Minibinder variants against an Actinomycetota LysM domain-containing protein

Target, a LysM domain-containing protein (possibly a single domain of it): MLQIPILMFATFAVSTQQQSFAVESIARHALRAHSLWPVRESTQAVAVEIAKEFGIAPDRVIWNLWCTPNPNCLEPNTTARIEVRYGDLVAYASTRF

Starting binder, 80 residues: NPVATLLRLLKLQIKTTLKFLRRQLEDEDGDEESIVDAIISMIIIVIITIILLHVNLGVSPEEAIELVKKTVKEAIKEEN

A model of the two together, with the target as the first chain:
Amino acid sequence: MLQIPILMFATFAVSTQQQSFAVESIARHALRAHSLWPVRESTQAVAVEIAKEFGIAPDRVIWNLWCTPNPNCLEPNTTARIEVRYGDLVAYASTRF
Amino acid sequence: NPVATLLRLLKLQIKTTLKFLRRQLEDEDGDEESIVDAIISMIIIVIITIILLHVNLGVSPEEAIELVKKTVKEAIKEEN
Repeated sequence: MLQIPILMFATFAVSTQQQSFAVESIARHALRAHSLWPVRESTQAVAVEIAKEFGIAPDRVIWNLWCTPNPNCLEPNTTARIEVRYGDLVAYASTRF
Repeated sequence: NPVATLLRLLKLQIKTTLKFLRRQLEDEDGDEESIVDAIISMIIIVIITIILLHVNLGVSPEEAIELVKKTVKEAIKEEN
């Protein structure tokens, strides 16, 4: 009896860590892609690629990117930030131009 | 077979962690905190797997350590 619940918990833990690594990797690499080519398409393409690598559904990945103090990410001394969500998991990254 | 299932889960965990570490280490601005957290997580998972093999599945500590070592070596080889 104890073996079945433990294996189910272990399977859930593996999936959760896989998803956590995926969202963290997406946040970091999608933000870098946006800093090199600041269009939504490049950011989304990187997010999809990494989601597939870690085995999560790319269409369930939700990301938001914004820049401060200037909403135009192309200005000097602007910090770009991203929030990446997958279900209940969230990761953040930031970079300065 | 619960022993085999647990070892397969361990292998998957190690492989996923190695993929994450490779991406972090190839980045010029790699995040040292994330790298350390991933390494610590891998160590904890190895220890928990040995404990589960011994306590819940009746594997001797020596055999549990050997099975985990082989699984980790396989995961490293498969990721290279």

The site is mostly helical. On the target it runs from a largely nonpolar stretch (Ile6, Leu7, Ala10, Val14), past Gln17 and Gln18, to Phe21 and Phe54, which lie near the charged Glu24, Arg28, Arg32 and Glu53. The binder's first helix supplies most of the starting contacts, and its second helix and the connecting loop add the rest.

Nothing here has been assayed: all structures and effects on binding are computed. Each variant carries one or two swaps in the binder and is compared with the parent sequence, meaning the best design up to that point.

1. Modelling Arg23→Tyr suggests better binding to the target. In the first helix, Arg23 lies against the target's His29 and Ile50 and forms a salt bridge with Glu53. Tyrosine keeps these neighbours, adds Ser25 and Phe54, and hydrogen-bonds to Glu53 and, through a backbone atom, to His29. A ring with a polar tip seems to suit this mixed patch better than a flexible charged chain. Elsewhere, binder Lys19 gains contact with Glu53 and binder Gln13 loses touch with Val14. Tyr23 enters the parent sequence.

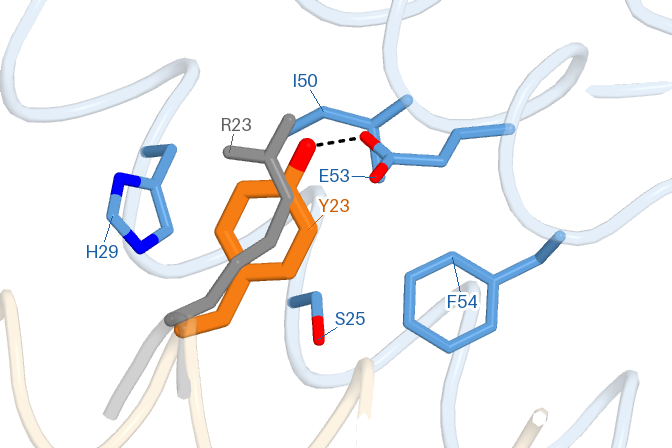
Arg23→Tyr among target Ser25, His29, Ile50, Glu53 and Phe54, with the old side chain gray, the new one orange and target residues blue. These views use one predicted model apiece and draw its polar contacts as dashes; only those that persist from model to model count as bonds in the text.

2. The variant with Arg22→Lys and Tyr23→Arg is a weaker predicted binder than the parent sequence. No reliable pose emerges, so the new contacts are unknown. Lysine retains the charge with which Arg22 pairs with target Glu53, while the other swap undoes variant 1. Losing the tyrosine is the likelier cause, though lysine may contribute.

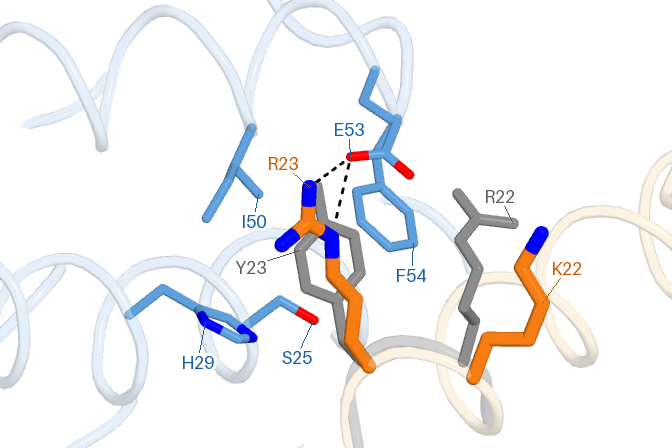
Tyr23→Arg and Arg22→Lys, with target Ser25, His29, Ile50, Glu53 and Phe54.

3. With Phe20→Leu and Leu57→Phe, the binder is expected to hold the target far more loosely. In the parent sequence, Phe20 rests against the target's Phe21, Glu24 and Phe54, and Leu57 meets target Gln3 from the second helix. The variant cannot be placed with confidence. Leucine lacks a flat face for the two target rings, but either swap could be responsible.

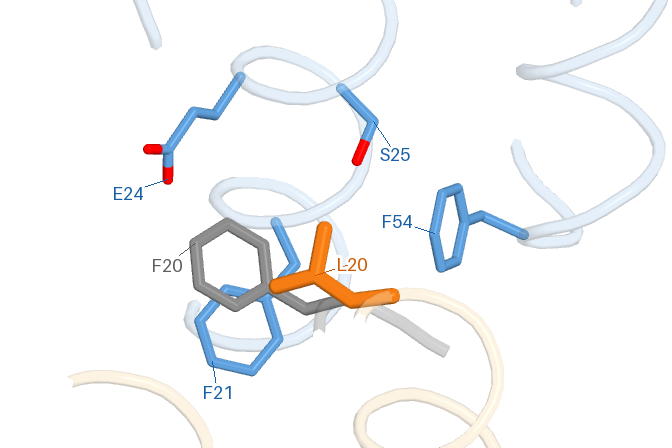
Phe20→Leu beside target Phe21, Glu24, Ser25 and Phe54.

4. Pro2→Lys with Phe20→Leu is set against the parent sequence, and its computed binding is far inferior. Pro2, at the start of the first helix, only grazes target Leu7 and has little contact to lose. The pose is again uncertain, and suspicion falls on the shared swap, Phe20→Leu.

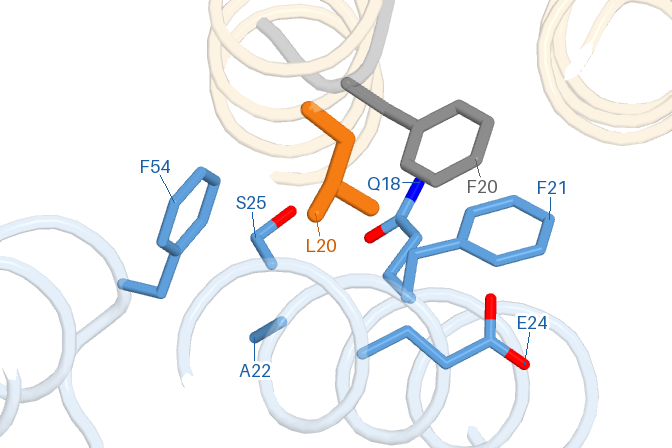
Phe20→Leu with target Gln18, Phe21, Ala22, Glu24, Ser25 and Phe54.

5. Phe20→Leu with Arg22→Tyr is flagged for a large predicted affinity loss. The model finds no settled arrangement. Besides losing the ring at position 20, the binder gives up the charge that pairs Arg22 with target Glu53. Leu20 has now fared badly alongside three different swaps, which points to it as the common cause.

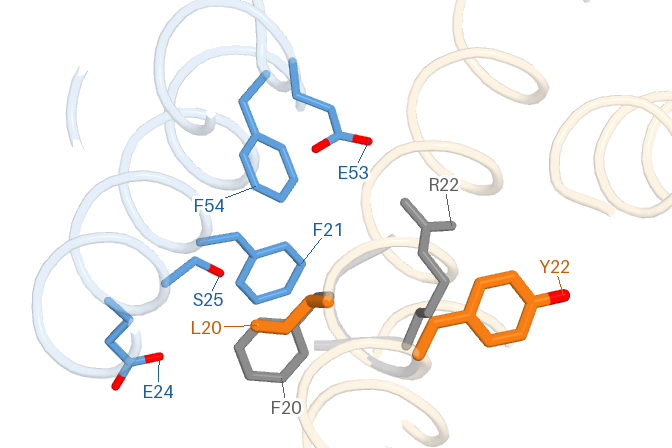
Phe20→Leu and Arg22→Tyr near target Phe21, Glu24, Ser25, Glu53 and Phe54.

6. Gln13→Phe is a predicted regression from the parent sequence. Gln13, midway along the first helix, hydrogen-bonds to target Gln17. Phenylalanine is bulkier and has no polar group to continue that bond. Either difference could explain the result, and there is no dependable pose to distinguish them.

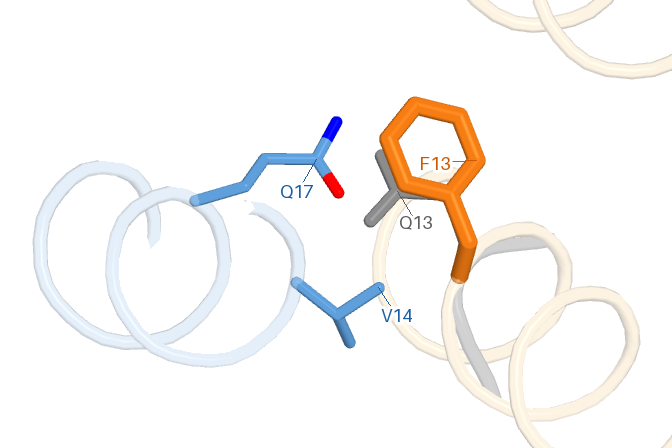
Gln13→Phe next to target Val14 and Gln17.

7. Modelling Ile45→Arg suggests essentially unchanged binding. From the second helix, Ile45 only brushes target Gln17, and arginine makes similarly faint contact with target Ala13 and Val14. Little appears to be lost or gained, and the parent sequence keeps isoleucine.

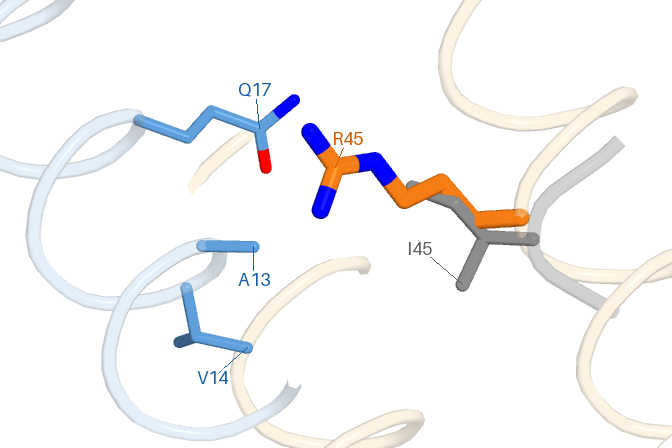
Ile45→Arg with target Ala13, Val14 and Gln17.

8. The variant with Gln13→Asn and Asp29→Glu is about level with the parent sequence in predicted binding. Asparagine preserves the hydrogen bond to target Gln17 and also touches Val14. In the loop, residue 29 keeps its backbone hydrogen bond with target Arg28. Both swaps change length while conserving chemistry, which probably explains the tolerance. Neither is carried forward.

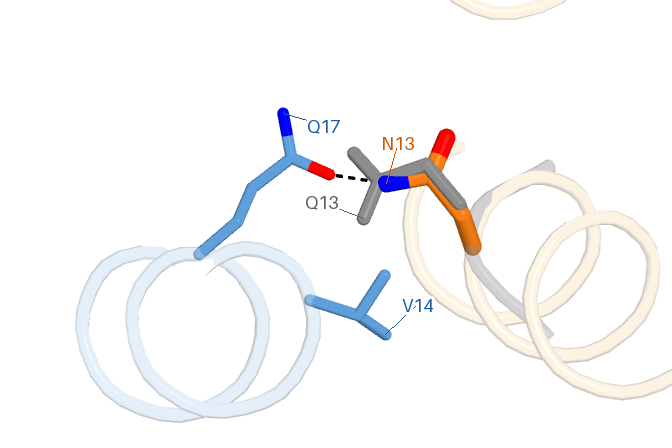
Gln13→Asn beside target Val14 and Gln17.

9. With Phe20→Met, the binder is expected to hold the target far more loosely, and its placement becomes unreliable. This swap isolates position 20. Methionine is sizeable and nonpolar, so hydrophobicity alone appears insufficient here. The target's Phe21 and Phe54 probably favor a rigid aromatic partner.

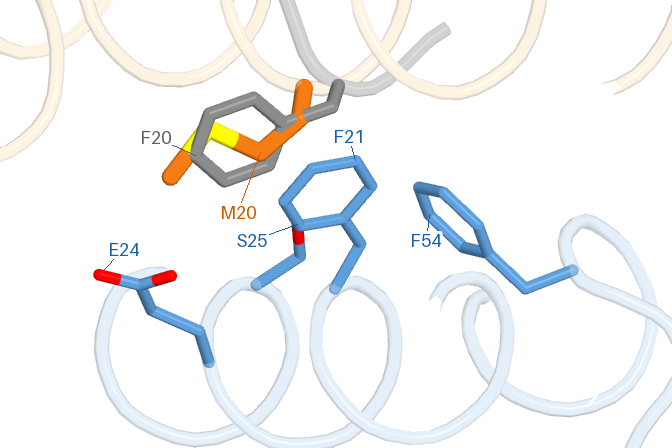
Phe20→Met among target Phe21, Glu24, Ser25 and Phe54.

10. Leu9→Gln with Glu32→Asp is set against the parent sequence, and its computed binding is inferior. Leu9, in the first helix, covers the target's Ala10, Thr11 and Val14, whereas binder Glu32 has no lasting target contact. A polar amide on that mostly nonpolar surface is the more plausible cause, but the swaps are not separated and the pose is unresolved.

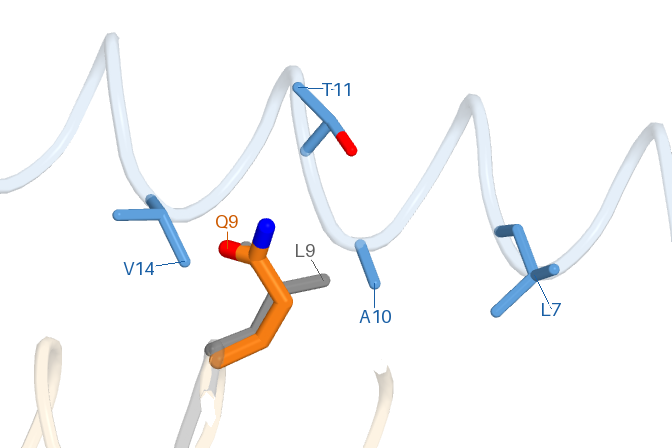
Leu9→Gln with target Leu7, Ala10, Thr11 and Val14.

11. Thr17→Ala with Leu52→Phe is flagged for a predicted affinity loss. Binder Thr17 leans on target Phe21, and Leu52 in the second helix leans on target Ile6. Alanine may leave a gap at one spot, or phenylalanine may crowd the other. With no trustworthy pose, both remain guesses.

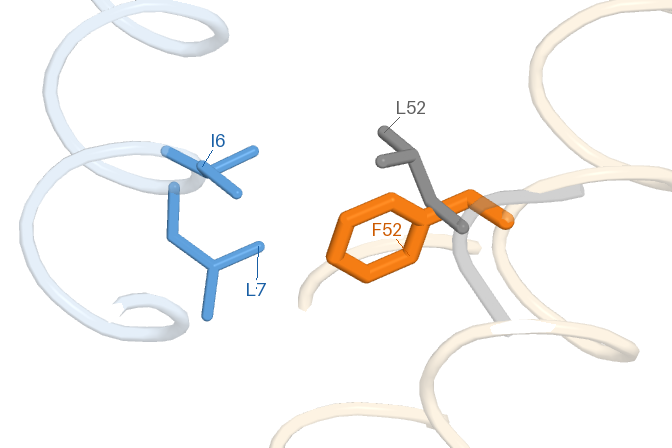
Leu52→Phe near target Ile6 and Leu7.

12. Gln13→Phe with Thr17→Ala is a predicted regression, again without a well-defined complex. The pair removes the amide that bonds to target Gln17 and trims the side chain touching target Phe21. Phe13 is already unfavorable alone, so this says little about alanine except that it offers no rescue.

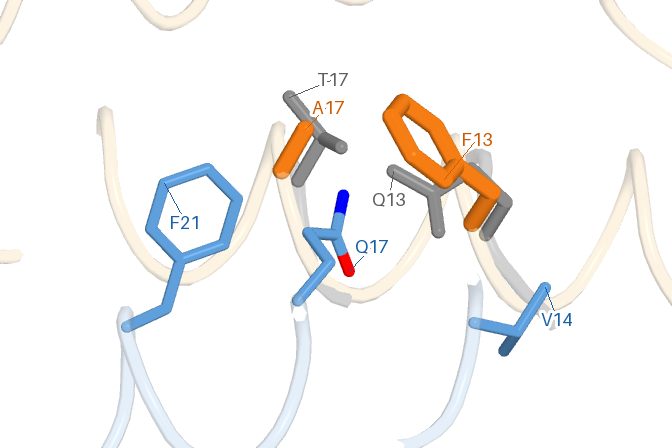
Gln13→Phe and Thr17→Ala with target Val14, Gln17 and Phe21.

13. Modelling Phe20→Ile with Arg22→Asp suggests far poorer binding. The docking is uncertain, but both swaps are plausible liabilities. Isoleucine is another non-aromatic residue at position 20, and aspartate replaces the salt-bridge partner of target Glu53 with a like charge.

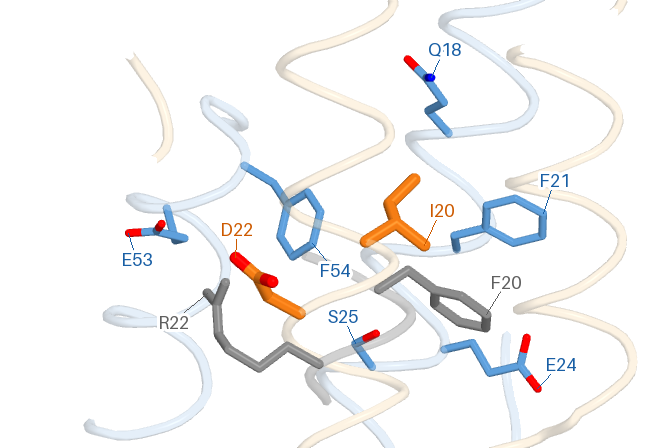
Phe20→Ile and Arg22→Asp with target Gln18, Phe21, Glu24, Ser25, Glu53 and Phe54.

14. The variant with Leu9→Arg and Lys19→His is a much weaker predicted binder than the parent sequence. Arginine puts a charge where leucine covers target Ala10, Thr11 and Val14. Histidine replaces a long, positive chain lying along target Glu53 and Phe54. No clear pose results, and the loss cannot be divided between them, though both polar replacements of Leu9 now accompany a decline.

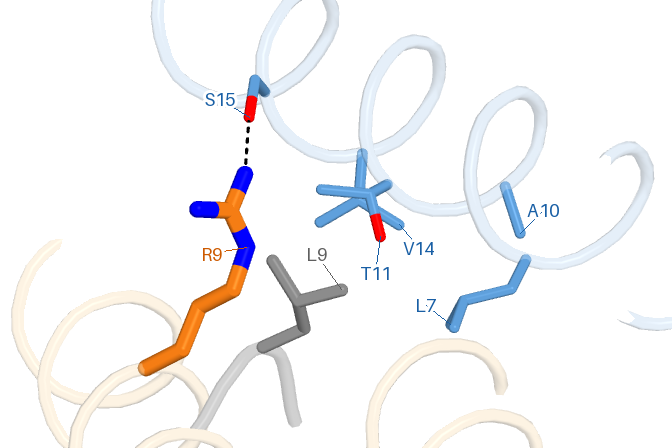
Leu9→Arg beside target Leu7, Ala10, Thr11, Val14 and Ser15.

15. With Thr16→Ile and Phe20→Tyr, the binder is expected to hold the target more tightly. Thr16 contacts target Gln18 and Phe54, while the more hydrophobic isoleucine sits against Gln17, Gln18 and Phe21. Tyr20 keeps the ring's contacts with target Phe21, Glu24 and Phe54 and adds a hydrogen bond to Glu24. Either swap or both may account for the gain, which comes despite binder Ser41 losing its hydrogen bond to Gln17. Both join the parent sequence.

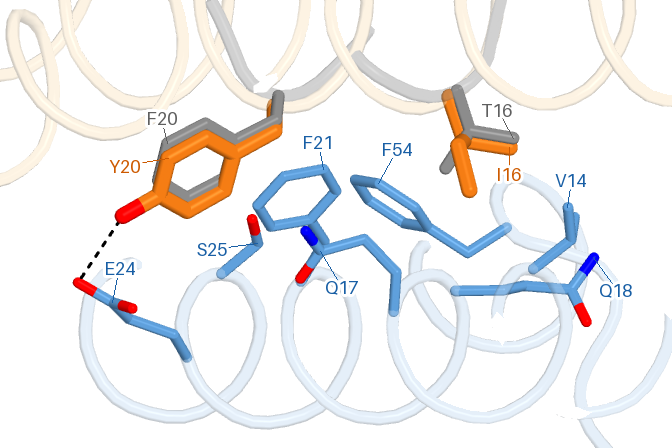
Phe20→Tyr and Thr16→Ile among target Val14, Gln17, Gln18, Phe21, Glu24, Ser25 and Phe54.

16. Glu28→Pro with Ile45→Phe is set against the parent sequence, and its computed binding is far superior. In the loop, binder Glu28 scarcely reaches target Arg32, whereas proline rests against it and may stiffen the loop. Ile45 has no steady target contact in this parent, but phenylalanine reaches Val14, offering a nonpolar face that the arginine of variant 7 lacks. Binder Gln13 also regains Val14, and Ser41 recovers its bond to Gln17. The credit belongs to the pair, and both swaps are carried forward.

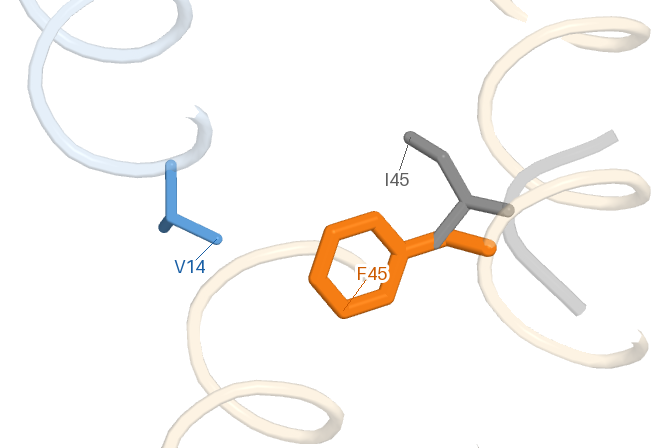
Ile45→Phe next to target Val14.

17. Val36→Arg with Ser41→Asn is flagged as making little predicted difference to affinity. Both sit in the second helix. Position 36 has no persistent target contact with either residue, and Asn41 only skims target Gln17, where serine makes a hydrogen bond. That bond seems dispensable, in keeping with variant 15. The parent sequence stays as it is.

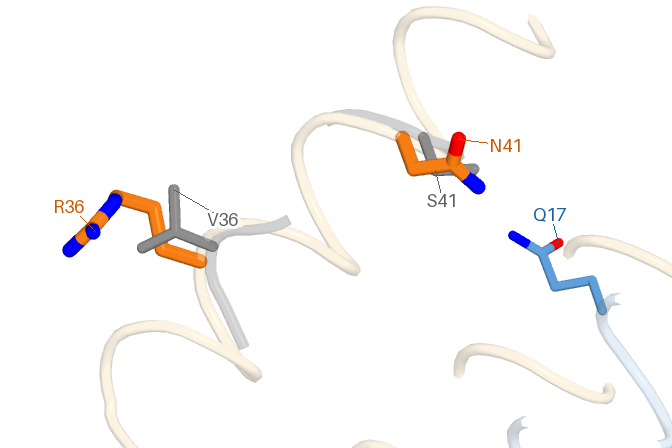
Ser41→Asn and Val36→Arg, with target Gln17.

The best design overall is variant 16, which carries Thr16→Ile, Phe20→Tyr, Arg23→Tyr, Glu28→Pro and Ile45→Phe. It is predicted to bind far better than the starting binder, with a confidently modelled interface.

Final binder: NPVATLLRLLKLQIKITLKYLRYQLEDPDGDEESIVDAIISMIIFVIITIILLHVNLGVSPEEAIELVKKTVKEAIKEEN

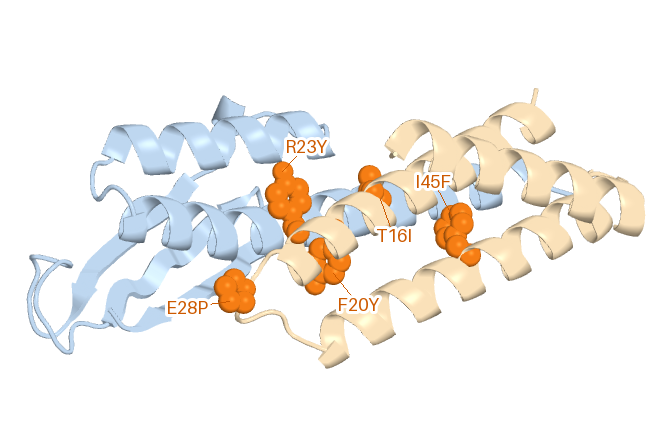
The whole final complex, with the target pale blue, the binder pale orange and side chains that differ from the start as orange spheres.

For this target, the predictions favor aromatic side chains at binder positions 20 and 23, against the patch around target Phe21 and Phe54. Tyrosine fits both, since it can also hydrogen-bond to target Glu24 from position 20 and to Glu53 from position 23. They favor an amide at position 13, glutamine or asparagine, facing target Gln17. Nonpolar residues appear to suit positions 9, 16 and 45, along the target helix from Ala10 to Phe21, and proline appears to suit loop position 28, although this evidence comes from paired swaps.

The clearest thing to avoid is a non-aromatic residue at position 20, even a hydrophobic one. Phenylalanine at position 13 is also disfavored. With less certainty, the predictions argue against polar or charged residues at position 9 and a negative charge at position 22, near target Glu53. Positions 29, 36 and 41 appear to tolerate the swaps tried.